# A nanobody against a cobalamin biosynthesis protein from Sneathiella

The surface covered by this nanobody consisted of a helix, the loops on either side of it and the strand that followed, all part of a cobalamin biosynthesis protein from Sneathiella. The first loop offered charged side chains, the helix and strand offered nonpolar ones, and the second loop offered an aspartate and exposed backbone.

Target sequence: MKAFLGIGFRSDATLASFEDVYEKVNSGFHICGVATLSGKEKTPAFIQFISEMDVPVSVHSRESLGRFKTPSVTVKSVEIYGVSSVAEASALAAAGPSSRLCGKRQVSDDGMATAAIAMQRKTVGEV

Starting nanobody: EVQLVESGGGVVQPGGSLRLSCVASRILVSEVGIAWYRQTPGNQRDWLATIFTDGDTVYADSVKGRFTVSRDNAKNTVYLQMNSLRPEDTALYYCRDLLNNYWGQGTLVTVSS

All structures and binding effects described here came from computation, not measurement. Residues were numbered sequentially along each chain, without an antibody numbering scheme. A script chose the swaps, and each candidate was built on and compared with the template, meaning the best design up to that point.

## CDR2 and the charged loop

With Asp54Phe in place, the binder was predicted to underperform the template by a wide margin. Binder Asp54, in CDR2, had formed a salt bridge with target Lys42, and the candidate could not be placed reliably on the target. Phenylalanine has no charge to offer a lysine, so the loss of that pairing was a likely cause.

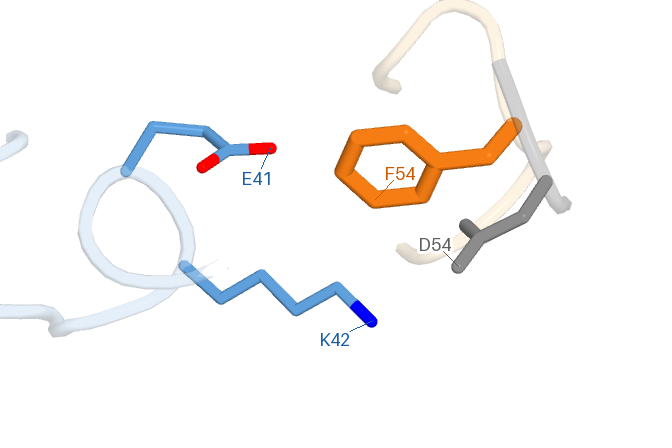
Asp54Phe beside target Glu41 and Lys42, with the old side chain in gray, the new one in orange and target residues in blue. Each close-up shows one of several predicted models, with close polar atoms joined by dashes; the text counts only contacts that most of the models share.

Asp54Asn probably impaired binding severely, according to the prediction. Asparagine kept roughly the size and shape of the aspartate that had paired with target Lys42, yet no dependable binding mode emerged. This suggested that the negative charge mattered, and that a neutral hydrogen-bonding group could not replace it.

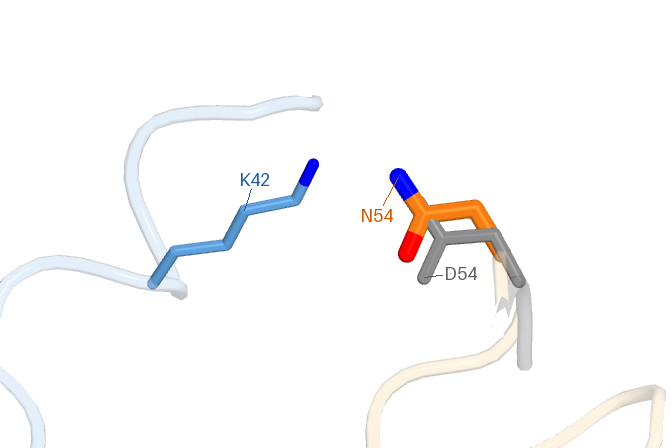
Asp54Asn beside target Lys42.

When Asp56Trp was made in this binder, predicted binding fell steeply. Binder Asp56, also in CDR2, had rested against target Lys42 and formed its own salt bridge with it. The candidate's position was uncertain, so the missing charge could not be distinguished from the added bulk as the cause.

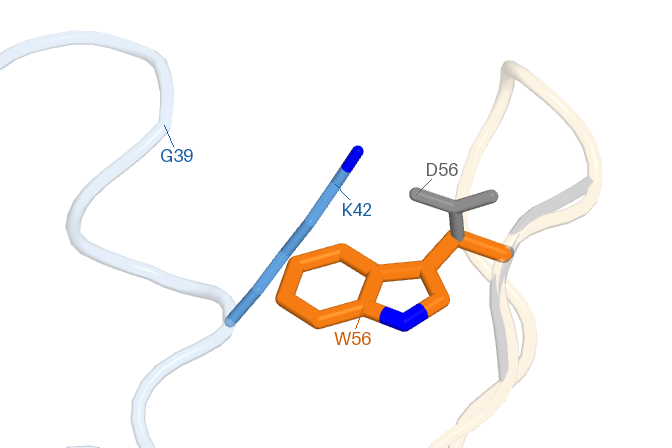
Asp56Trp overlaid on the template's pose, near target Gly39 and Lys42.

## CDR2 with CDR3, from the charged loop to the strand

The next candidate paired Phe52Glu with Arg96Val. It hurt modelled binding badly. In the template, CDR2 Phe52 had lain against target Glu41 and Lys42, while CDR3 Arg96 had hydrogen-bonded to the backbone of target Val55. No trustworthy complex was obtained. The new glutamate may have repelled target Glu41, and a valine side chain cannot donate a hydrogen bond, but neither effect was isolated.

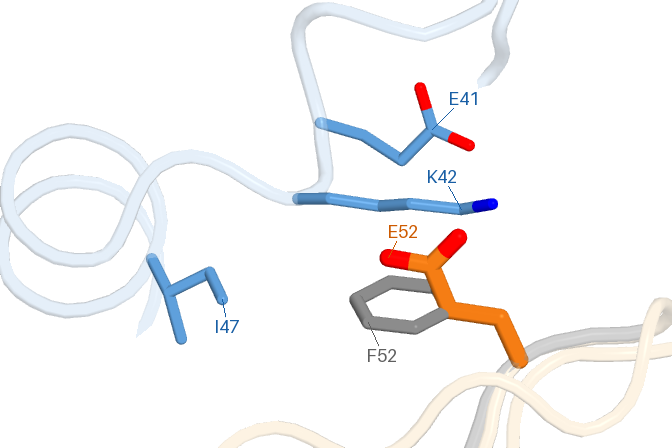
Phe52Glu superimposed on the template's pose, with target Glu41, Lys42 and Ile47.

Carrying Arg96Pro and Leu98Ile, the binder fell far short of the template in the prediction. Binder Arg96 had reached the backbone of target Val55, and binder Leu98 had bonded backbone to backbone with target Val57. The candidate had no clear placement. Proline restricts the main chain and isoleucine branches close to it, so the pair may have reshaped CDR3 as well as removing the arginine.

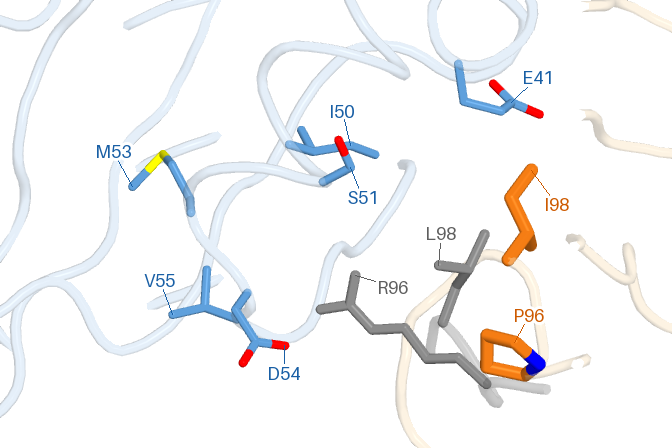
Arg96Pro and Leu98Ile near target Glu41, Ile50, Ser51, Met53, Asp54 and Val55.

Phe52Glu combined with Arg96Tyr was expected to impair binding greatly. The ring against target Glu41 and Lys42 and the arginine bonded to target Val55 were again removed, and the complex was again unresolved. Tyrosine can donate a hydrogen bond, but that did not rescue a candidate with glutamate at binder position 52.

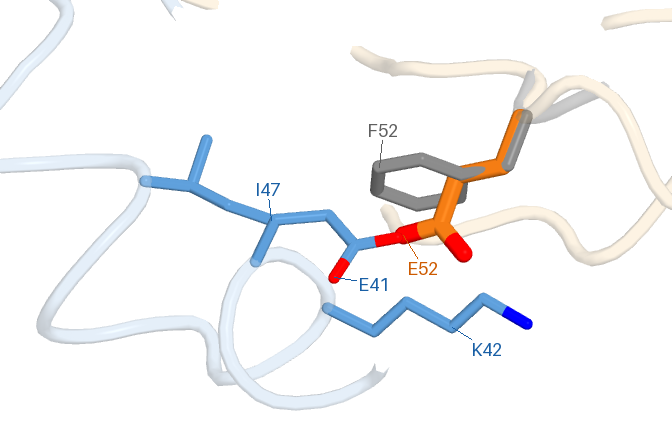
Phe52Glu laid onto the template's pose beside target Glu41, Lys42 and Ile47.

Making Asp54Glu in the binder lowered predicted binding. The salt bridge with target Lys42 survived, but the longer side chain brought its negative charge close to target Glu41. Repulsion there plausibly explained the loss. The penalty was smaller than with phenylalanine or asparagine, which fitted a position that needed an acid and preferred a short one.

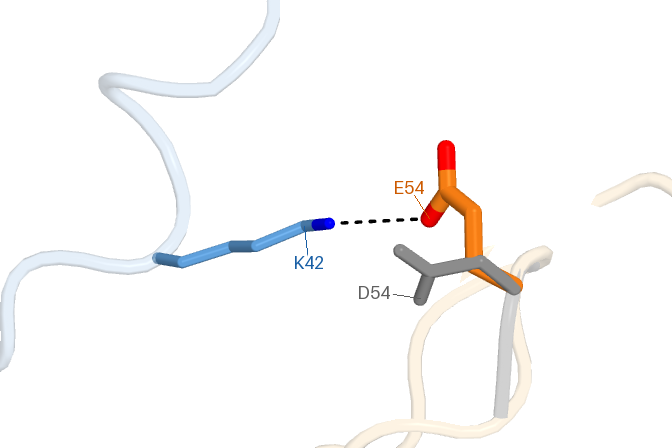
Asp54Glu next to target Lys42.

Leu99Asp came next, in CDR3. It hurt computed binding. Binder Leu99 had packed against target Ser58, whereas the aspartate only grazed target Pro56 and Val57. A carboxylate near these nonpolar residues may have given up some hydration without gaining a partner.

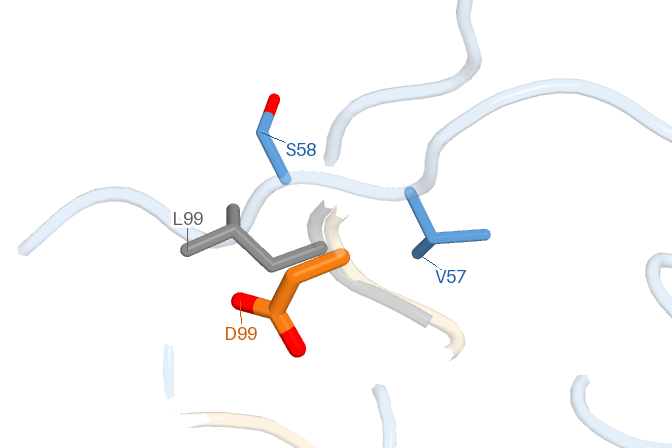
Leu99Asp alongside target Val57 and Ser58.

With Phe52Tyr and Asp54Ser in place, the binder was modelled as far weaker than the template. One swap added a hydroxyl to the ring that had met target Glu41 and Lys42, and the other removed an acid paired with that lysine. New contacts could not be assigned with confidence. The result fitted the earlier losses of charge at binder position 54, although the tyrosine may have contributed.

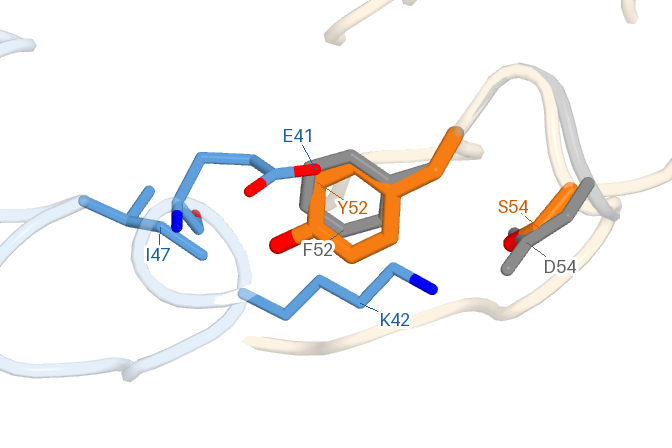
Phe52Tyr and Asp54Ser overlaid on the template's pose, with target Glu41, Lys42 and Ile47.

Phe52Ile together with Asp56Glu probably weakened binding a great deal, as modelled. Both original binder residues had touched target Lys42, and the candidate found no convincing position. Because the swaps preserved nonpolar character at one site and charge at the other, shape or reach seemed to matter for at least one of them.

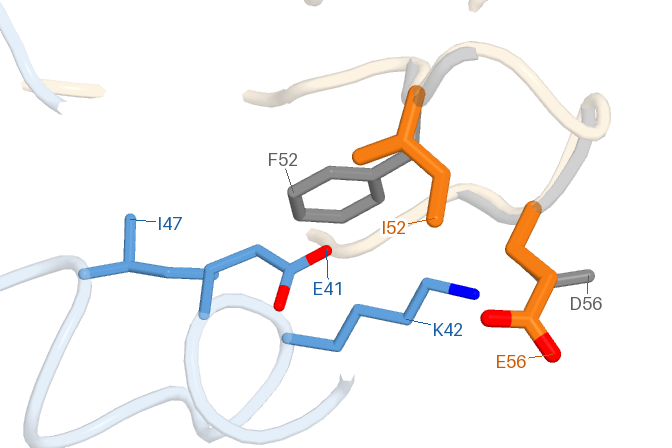
Phe52Ile and Asp56Glu placed on the template's pose, near target Glu41, Lys42 and Ile47.

When Asp56Gln and Val58Ala were introduced, expected binding dropped sharply. Glutamine removed a charge that had paired with target Lys42, and alanine shortened a CDR2 side chain that had leaned on target Ile47 in the helix. The resulting complex was too uncertain to interpret, and either loss could have been responsible.

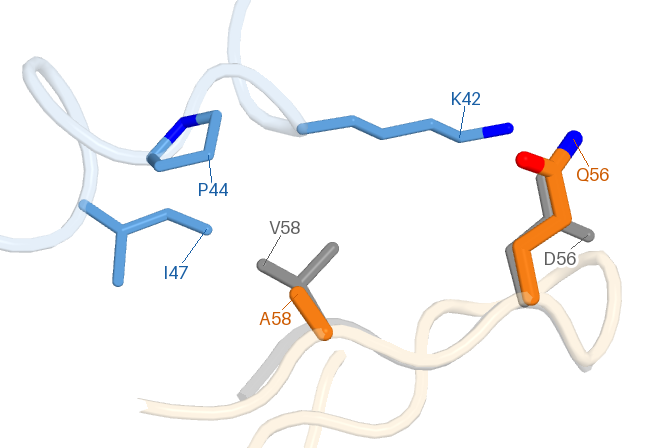
Val58Ala and Asp56Gln with target Lys42, Pro44 and Ile47.

Another candidate combined Asp54Gly and Asn101Gly. It did heavy damage to predicted binding. Binder Asp54 had paired with target Lys42. Binder Asn101, in CDR3, had hydrogen-bonded to the side chain and backbone of the target's own Asp54 and nestled against that residue and target Val55 and Pro56. No reliable arrangement remained. The glycines removed both side chains and may also have loosened the loops.

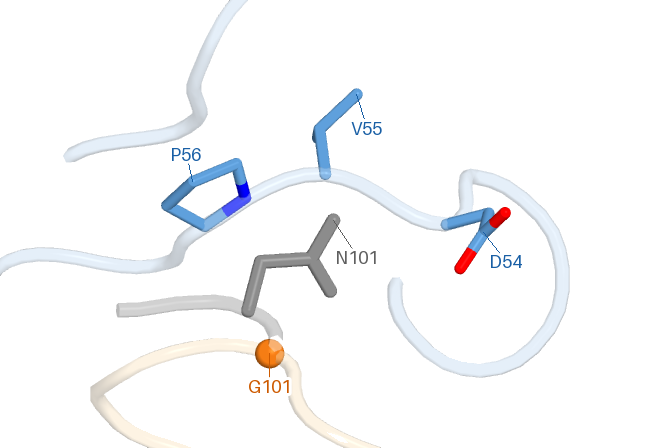
Asn101Gly beside target Asp54, Val55 and Pro56.

With Arg96Phe alone, the binder was predicted to perform far below the template. The candidate could not be positioned with any certainty. Phenylalanine is large but lacks arginine's charge and hydrogen-bond donors, so this single swap suggested that bulk could not replace the polar contact with the backbone of target Val55. The starting nanobody was still the template.

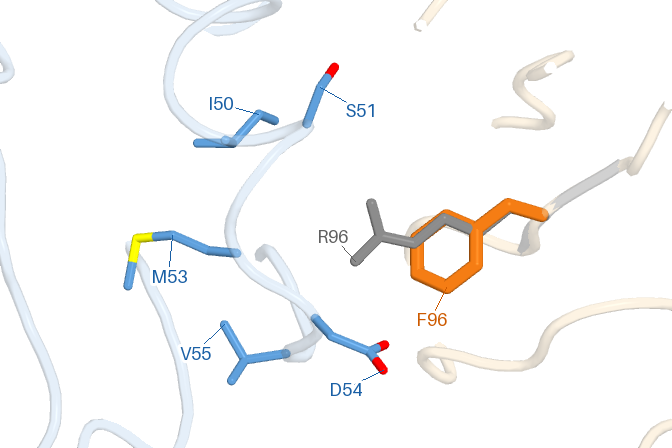
Arg96Phe superimposed on the template's pose, with target Ile50, Ser51, Met53, Asp54 and Val55.

## CDR1 and its neighbours at the helix and strand

Glu31Lys together with Leu99Phe was predicted to improve binding greatly. Binder position 31, in CDR1, had no lasting contact with the target before or after. At binder position 99, packing against target Ser58 gave way to a light touch on target Pro56 and Val57. These contacts did not explain the gain, and neither swap could be credited alone. Both were carried forward in the new template.

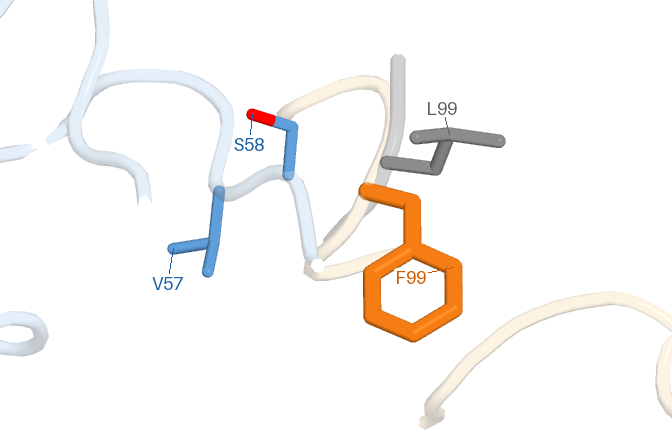
Leu99Phe alongside target Val57 and Ser58.

When Gly33Trp was added, modelled binding went up. The CDR1 glycine had made no consistent contact, whereas the tryptophan lay against target Glu41, Ile47, Val57 and Val59. Its broad ring probably helped by covering nonpolar surface between the helix and strand.

The neighbouring contacts shifted too. Binder Tyr37 moved its hydrogen bond from the side chain of target Ser51 to the backbone, binder Arg96 gained a bond to that backbone, and binder Trp47 settled against the same serine. Binder Phe52 lost its packing with target Glu41, as did binder Val58 with target Ile47. This candidate became the template.

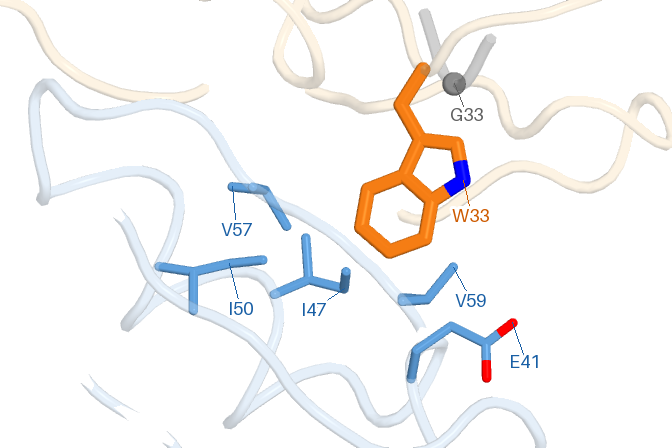
Gly33Trp among target Glu41, Ile47, Ile50, Val57 and Val59.

Thr50Val and Arg96Ser were then tried together. They hurt predicted binding severely. In CDR2, Thr50 had only brushed target Ile47 and Ser51, and the valine packed against Ile47. Binder Arg96, however, had hydrogen-bonded to the backbone of target Ser51, Met53 and Val55, and the short serine kept no regular contact.

Binder Trp33 also lost target Ile47, while several contacts of binder Tyr37, Trp47, Phe52 and Val58 reverted to their starting pattern. Given the result for Arg96Phe, losing the arginine was the likelier cause, though the valine was never tested separately. Neither swap was kept.

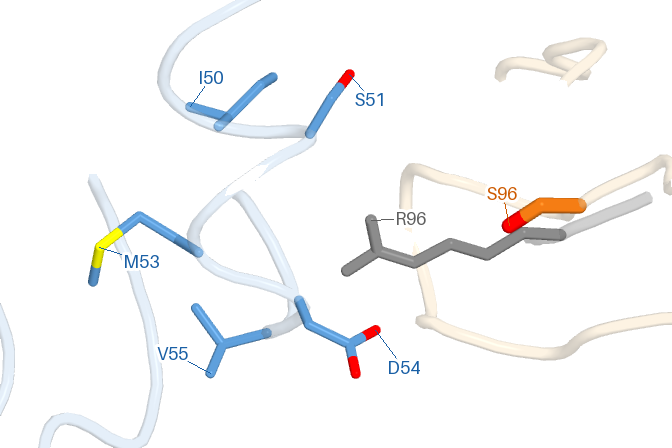
Arg96Ser facing target Ile50, Ser51, Met53, Asp54 and Val55.

With Trp33Lys in place, the binder trailed the template by a large computed margin. The lysine only skimmed target Glu41 and gave up the packing against target Ile47, Val57 and Val59. Binder Tyr37 and Trp47 lost their recently gained contacts with target Ser51, and binder Asp56 no longer packed against target Lys42. Binder Trp47 picked up target Pro44 and binder Phe52 regained target Glu41, apparently without compensating. Despite the nearby acid, this site seemed to favor a broad nonpolar surface over a positive charge.

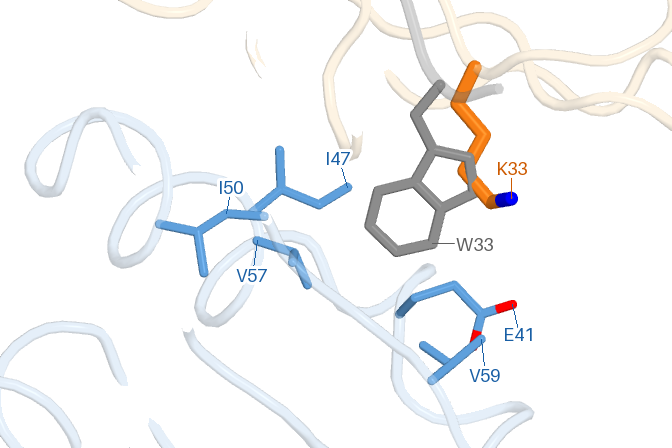
Trp33Lys among target Glu41, Ile47, Ile50, Val57 and Val59.

Arg96Lys with Phe99Tyr probably impaired binding heavily, by the prediction. Binder Arg96 had engaged the backbone of target Ser51, Met53 and Val55, while binder Phe99 had lightly touched target Pro56, Val57 and Val59. Although both swaps were conservative, no credible binding mode was found. Lysine kept the charge but lacked the wide guanidinium group that can span backbone carbonyls. That was a plausible cause, but the tyrosine's hydroxyl could not be ruled out.

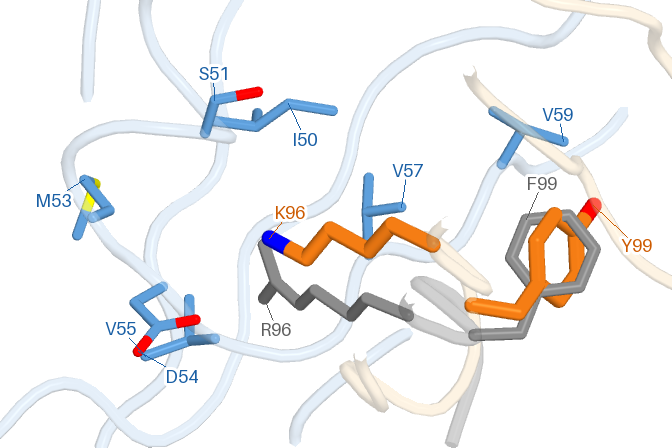
Arg96Lys and Phe99Tyr with target Ile50, Ser51, Met53, Asp54, Val55, Val57 and Val59.

Making Lys31Glu and Trp33Leu sent predicted binding sharply down. Binder position 31 still made no sustained contact, and the leucine retained only target Glu41 among the tryptophan's partners. Binder Tyr37, Trp47 and Arg96 lost contacts with target Ser51, although binder Phe52 gained packing against target Glu41 and binder Phe99 against target Val59. Leucine may have been too small to span helix and strand, but the restored glutamate could have shared the blame.

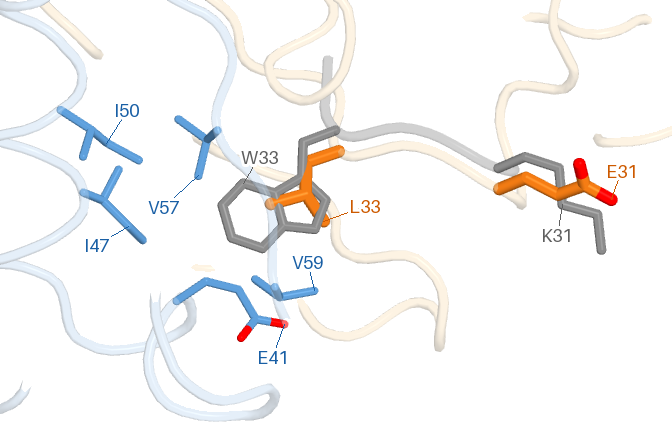
Trp33Leu and Lys31Glu with target Glu41, Ile47, Ile50, Val57 and Val59.

## The whole interface

The best design carried Glu31Lys, Gly33Trp and Leu99Phe. It was predicted to bind far better than the starting nanobody, and its interface was modelled with confidence.

Final nanobody: EVQLVESGGGVVQPGGSLRLSCVASRILVSKVWIAWYRQTPGNQRDWLATIFTDGDTVYADSVKGRFTVSRDNAKNTVYLQMNSLRPEDTALYYCRDLFNNYWGQGTLVTVSS

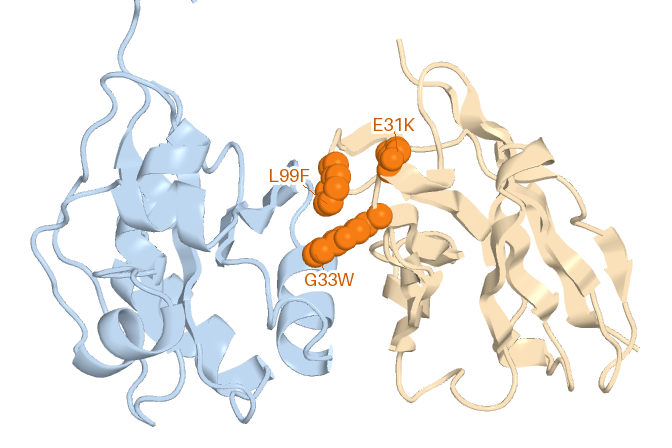
The final complex, with the target in pale blue, the binder in pale orange and the side chains changed by Glu31Lys, Gly33Trp and Leu99Phe as orange spheres.

At the charged loop, the predictions favored short acids, binder Asp54 and Asp56, around target Lys42. Binder Phe52 lay against that lysine and target Ile47, though it was only ever changed alongside another residue. Between helix and strand they favored a large aromatic side chain, binder Trp33, and at the backbone of target Ser51, Met53 and Val55 they favored the reach and hydrogen-bond donors of binder Arg96. Binder Lys31 and Phe99 were favored as a pair, for reasons that remained unclear.

The supporting contacts were less well tested. Binder Leu98 bonded to the backbone of target Val57, binder Asn101 and Trp103 held target Asp54, and binder Tyr37, Trp47 and Val58 covered the helix. Keeping these was the cautious reading. The predictions argued against neutralizing or lengthening binder Asp54, putting a bulky neutral ring at binder position 56, placing an acid at 99, shrinking or charging the side chain at 33, and giving up the arginine at 96.